# Minibinder variants against glutathione transferase

The target is a glutathione transferase from Euteleostomi.

Target sequence: MPEAGWRPSGGSWLQLERRIDMYTEGVADLGEMIMLLPLCPPDQKNTKLTLIQERATNRYLPAFENVLKSHRQDYLVGNKLSKADIHLVELLYYVEELDPSLLANFPLLKGLKTRVSNLPAVKKFLQPGSQRKLPGGEKSLERARKIFKF

Starting binder: SELEREIEILELRLETRGEATKDLFRRVARKLVEMAREFKAKISEGDEEGEERFRDFVELVRDYLIELLEWMRDRDDASESVLDEYEAEEAS

Computed backbone of the complex, before any changes:
């Protein structure tokens, strides 16, 4: 990019950054709930999963679907990719892993997931073995089972 | 507590990241500390087995937070790489 000359003080550039940050924070809200699930005591796990499903389908996914619906362009902020899209699509993969039916009523989000997943830059990170997985894998679950005496 | 001090030290490894990443780590860490407190509160005095399980839970939380921190750093690095390549392709 050109240096400081393309970055005016205040105005539309700052509004764009705020929108990107706002969407990224919304993704993080649901992501936090998913991140906490592996360490949840077994007697609370179904309750937490139900809450995740309710928040996804009644609050977060509709809000993001409506953003895409409002402008009918390819990405959350319009016609260009931002970090918010990358984080949202990652979240959508985890949501599908929990329950594939959660995306059934969100065709624009499914379209976004497909578009982002097919970007050449993103396909590199979808190659087997190229990504660190979210913690809470089988070793953590085995430790939790002993702690909670499943 | 010792776990809270260790979390503050771990947060230093995220100091160069954006506020969204730091805030998410803090929120997850605070919730896990709360879960540890709830675990501890259910243990009667003299319950050695319960105290051992509590220590094991604290260790699990510590290990989980280290792995989460590393995952967040790798995710942020990957996101920047994807965006850099996307911007380069748009410019050509």

Every structure and binding effect described here is predicted by computation, not measured.

## 1. L24->H, V28->Y, F57->M, D74->Y

Binder L24 and V28 lie against the target helix bearing E32, F57 touches target I147 and F148, and D74 pairs with target R132. Owing to these mutations, the modelled complex weakens. H24 hydrogen-bonds to target E25 but leaves E32 and M35, while Y28 and M57 keep the old partners. Y74 cannot form the salt bridge, which may add to the cost.

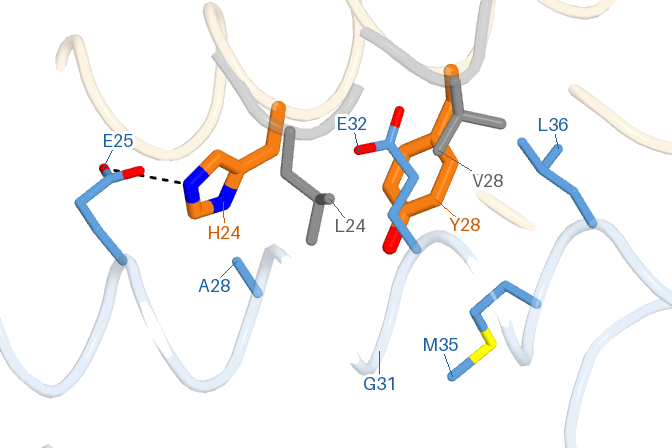
V28->Y and L24->H near target E25, E32 and M35, with old side chains gray, new ones orange and target residues blue. Only one of the repeated predictions is pictured each time, with dashes for its possible hydrogen bonds; some don't hold up in repeat predictions, and the text doesn't count them.

## 2. R27->H, L32->W

Binder R27 forms salt bridges with target D29 and E32, and L32 rests on target L36 and L39. With these mutations, the predicted complex seems more loosely bound. W32 reaches only the same leucines, and H27 loses the salt bridges. A short, mostly neutral histidine probably serves this acidic patch poorly.

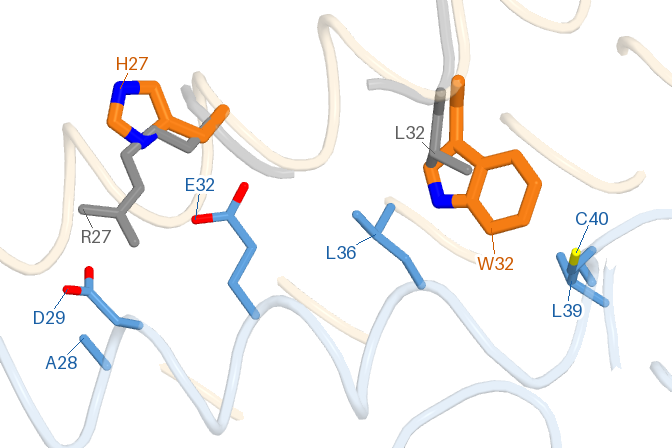
L32->W and R27->H beside target D29, E32, L36 and L39.

## 3. E59->D, L60->Q, E70->W, D74->E

Binder E59 grazes target R143, L60 nestles among target L39, S140, R143, A144 and I147, and E70 and D74 pair with target R132. Predicted affinity following these mutations turns out lower. E74 keeps its salt bridge, W70 moves to target R143 and I147, and D59 has no lasting contact. Q60 only brushes target L39, suggesting that a polar amide fills this largely nonpolar site badly.

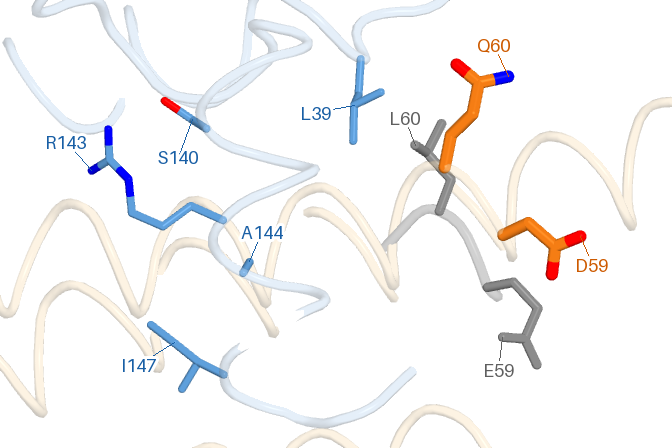
L60->Q and E59->D near target L39, R143 and I147.

## 4. T21->Q, V33->I, M35->Q, S79->E

Binder M35 touches target L39 and S79 touches target I86, while T21 and V33 have no stable partner. The modelled complex holds together about as before. Q35 hydrogen-bonds to the target L39 backbone, and E79 meets target K83 and hydrogen-bonds to H87. These polar contacts may simply offset the packing they replace.

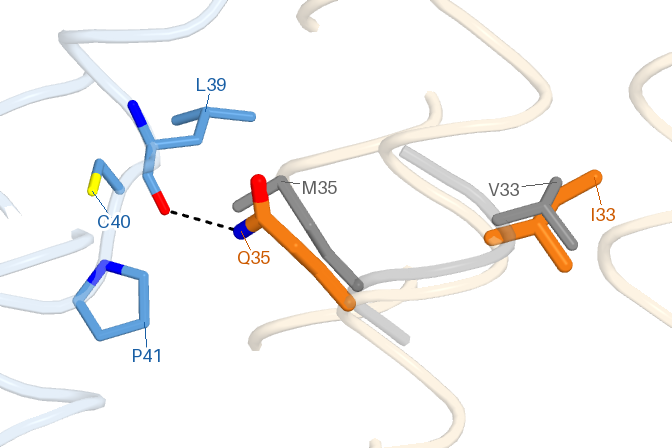
M35->Q and V33->I with target L39, C40 and P41.

## 5. A20->I, L60->V

Binder A20 makes no lasting contact, and L60 sits between target L39 and the helix bearing I147. With these mutations, the predicted complex seems about as tightly bound. I20 reaches target D21, T24 and E25. V60 keeps target L39, R143 and I147 but loses S140 and A144, so gain and loss may cancel.

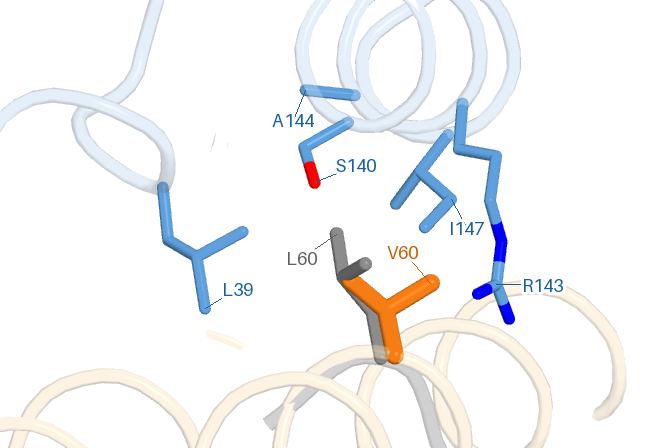
L60->V among target L39, S140, R143, A144 and I147.

## 6. L32->Y, S79->T

Binder L32 contacts target L36 and L39, and S79 contacts target I86. Computed affinity following these mutations turns out higher, and this variant becomes the running best. Y32 keeps the leucines, adds target M35 and hydrogen-bonds to the backbone of M35 and L36. T79 adds target K83 and a hydrogen bond to H87. Both combine packing with a hydroxyl bond, so either could supply the gain.

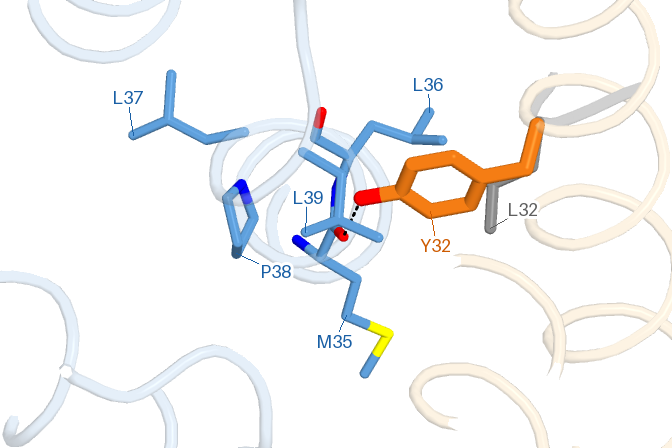
L32->Y beside target M35, L36 and L39.

## 7. Y32->E, R53->K, L68->R, T79->S

Binder Y32 bonds to the backbone of target M35 and L36, R53 to that of I147, and T79 to target H87. L68 covers target M35 and P135. Owing to these mutations, the modelled complex weakens sharply. Those hydrogen bonds all disappear, although R68 makes a new one to the target M35 backbone. Placing charges at binder positions 32 and 68, against nonpolar surface, likely compounds the loss.

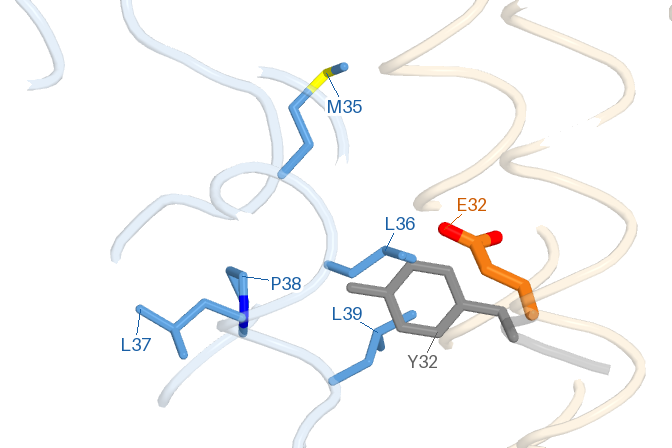
Y32->E beside target M35, L36 and L39.

## 8. E49->D, E59->R

Binder E49 pairs with target K149, and E59 skims target R143. With these mutations, the predicted complex seems just as tightly bound, so the running best stands. D49 keeps the salt bridge despite being shorter. R59 remains peripheral, which probably explains why reversing its charge is tolerated.

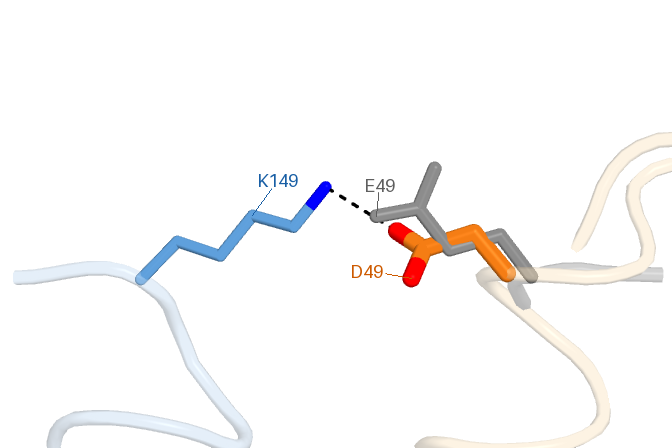
E49->D with target K149.

## 9. V61->L, E67->R

Binder V61 is just within reach of target L39, and E67 lies on target P135. Predicted affinity following these mutations is essentially unchanged, and neither is kept. L61 meets target L39 more fully, to no evident benefit. R67 still lies on P135, a contact that presumably depends on the side chain's carbons more than its charge.

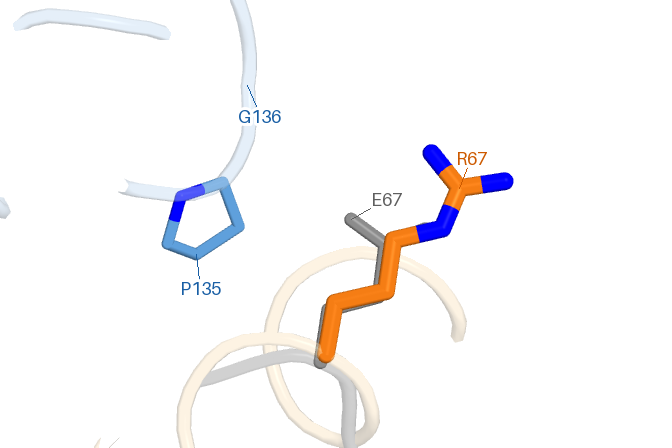
E67->R near target P135 and G136.

## 10. V28->A, K31->R, V61->M, A78->L

Binder V28 contacts target E32, M35 and L36, and K31 pairs with E32. V61 grazes target L39, and A78 touches target F125. Owing to these mutations, the modelled complex weakens greatly. A28 loses nearly all contact, and R31 gives up the salt bridge and approaches the like-charged target K48. M61 and L78 gain no partners, so the damage probably lies at binder positions 28 and 31.

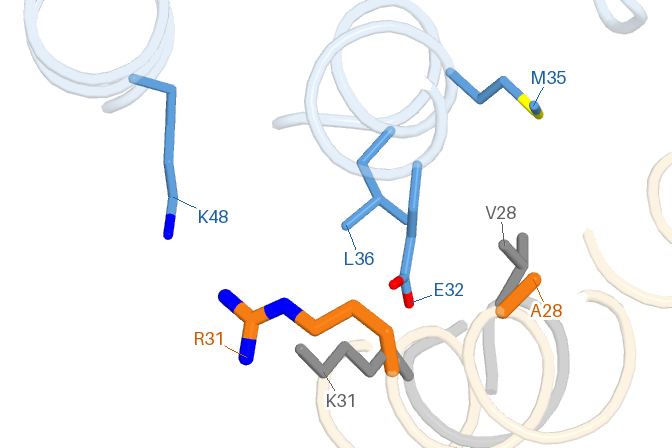
K31->R and V28->A near target E32, M35, L36 and K48.

## 11. T16->D, D23->R, F57->Y, E59->S

Binder T16 and D23 have no stable partner, F57 rests on target I147 and F148, and E59 skims target R143. With these mutations, the predicted complex seems more tightly bound, and all are carried into the running best. R23 forms a salt bridge with target E25. Y57 keeps the ring's contacts, adds target L39 and hydrogen-bonds to its backbone. These are the likely contributors, since D16 and S59 hardly engage the target, but neither is tested alone.

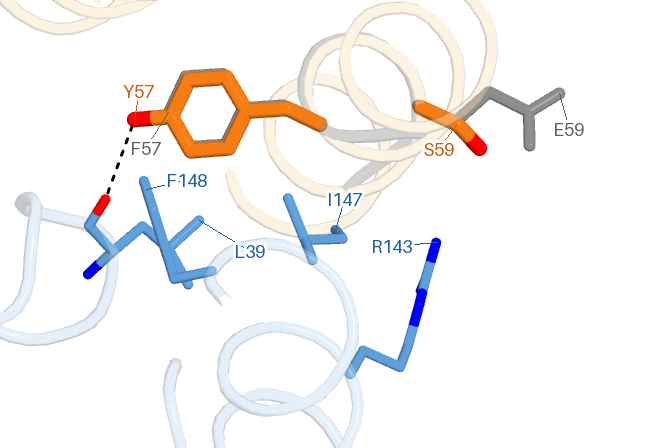
F57->Y and E59->S with target L39, R143, I147 and F148.

## 12. V28->S, Y32->R

Binder V28 and Y32 together cover target M35 and L36. Computed affinity following these mutations turns out much lower. S28 hydrogen-bonds to target E32 and R32 forms a salt bridge with it, but the tyrosine's backbone bonds and most of the packing vanish. Polar links to the glutamate apparently cannot replace them.

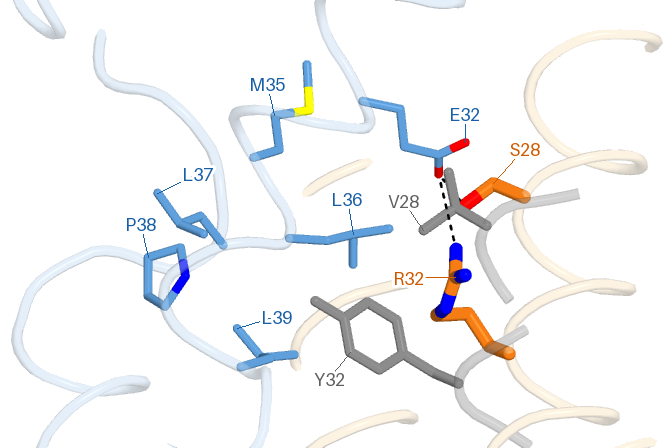
Y32->R and V28->S near target E32, M35 and L36.

## 13. L60->E, R75->Q

Binder L60 fills the site between target L39, A144 and I147, and R75 leans on target H87 and R132. Owing to these mutations, the modelled complex weakens. E60 pairs with target R143 but loses S140 and A144, and Q75 makes only glancing contacts. The salt bridge may not repay the cost of putting a carboxylate among nonpolar groups.

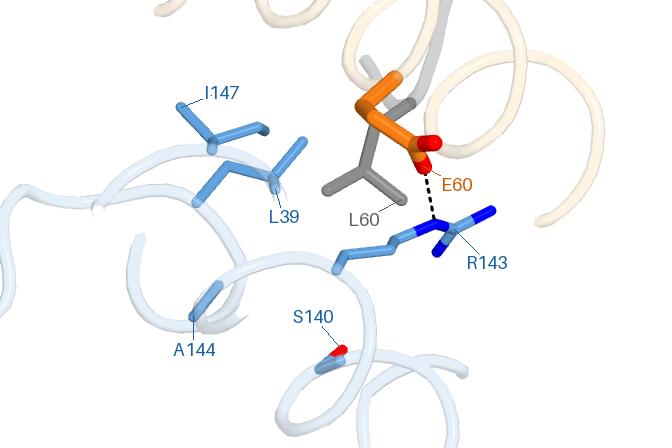
L60->E among target L39, R143, A144 and I147.

## 14. Y57->L, S59->K, L60->V, T79->V

Binder Y57 and L60 both span target L39 and I147, S59 grazes target R143, and T79 bonds to target H87. With these mutations, the predicted complex seems far more loosely bound. L57 retains only target I147, V60 loses S140 and A144, and K59 stays marginal. V79 packs more widely but cannot bond to H87. Since V60 is tolerated in variant 5, the lost hydroxyls and ring are the stronger suspects.

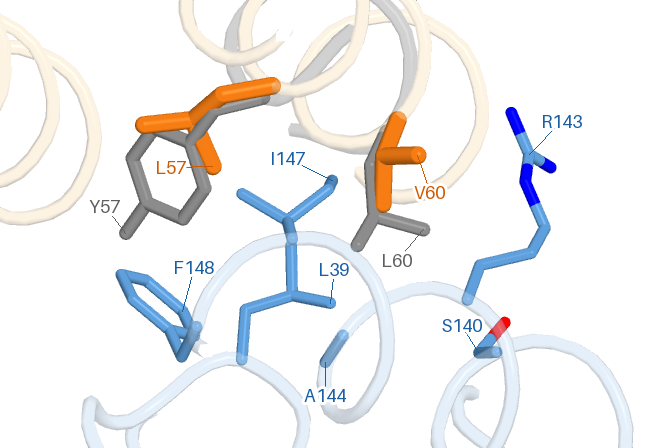
L60->V and Y57->L near target L39, I147 and F148.

## 15. R53->M, L68->Y

Binder R53 lies along target I147 and K149 and bonds to the I147 backbone, while L68 touches target M35 and P135. Predicted affinity following these mutations turns out far lower. M53 loses the bond and nearly all contact. Y68 keeps the same partners, yet binder L24 leaves target E32 and M35. The larger ring may shift the fit, though the contacts do not settle the cause.

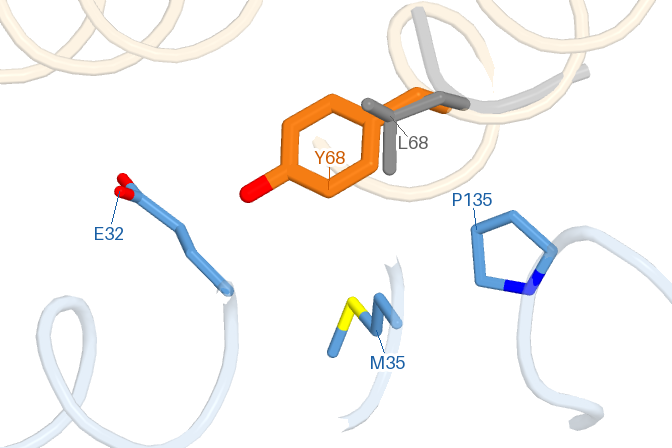
L68->Y near target E32, M35 and P135.

## 16. V28->W, W71->K, R75->W, A78->L

Binder V28 contacts target E32, M35 and L36, and W71 sits among target M35, Y94, R132, L134 and P135. R75 touches target H87 and R132, and A78 touches F125. Owing to these mutations, the modelled complex weakens. K71 and W75 gain backbone hydrogen bonds around target Q131, and L78 adds target A121 and V122. However, K71 gives up much of the tryptophan's packing, and W28 loses target L36 and may displace binder L24, which likely outweighs the gains.

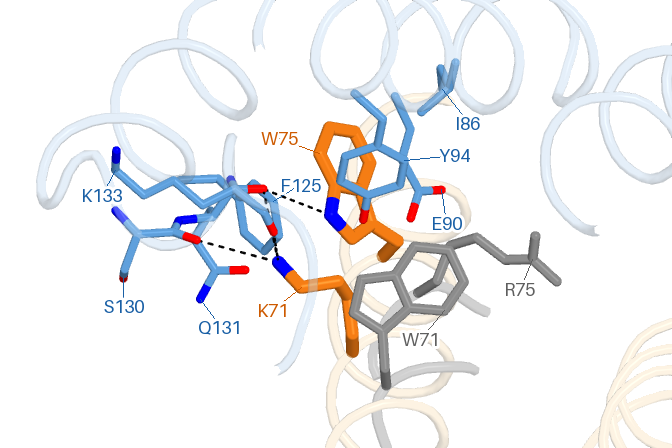
W71->K and R75->W near target E90, Y94, F125 and Q131.

## What the target wants

The best design is variant 11, which carries T16->D, D23->R, L32->Y, F57->Y, E59->S and S79->T. It is predicted to bind far better than the start, with a confidently modelled interface.

Final binder: SELEREIEILELRLEDRGEATKRLFRRVARKYVEMAREFKAKISEGDEEGEERFRDYVSLVRDYLIELLEWMRDRDDATESVLDEYEAEEAS

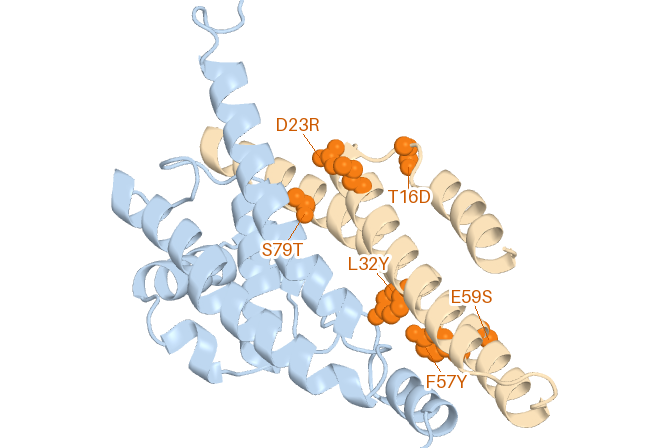
The whole final complex, with the target pale blue, the binder pale orange and side chains that differ from the start as orange spheres.

The predictions favor nonpolar cover over target M35, L36, L39, P135 and I147, supplied by binder V28, L60, L68 and W71. They favor tyrosines at binder positions 32 and 57, whose rings pack while their hydroxyls can reach the target backbone. Binder R53 and T79 add hydrogen bonds to target I147 and H87.

Around this core, the favored design sets basic binder residues at 23, 27 and 31 against target E25, D29 and E32, and acidic ones at 49 and 74 against target K149 and R132. Binder positions 59 and 67 appear permissive.

The predictions disfavor shrinking or greatly enlarging binder V28, putting charges at 32, 60, 68 or 71, and giving up core packing for polar contacts. Because the mutations come in groups, each single-position preference remains an inference.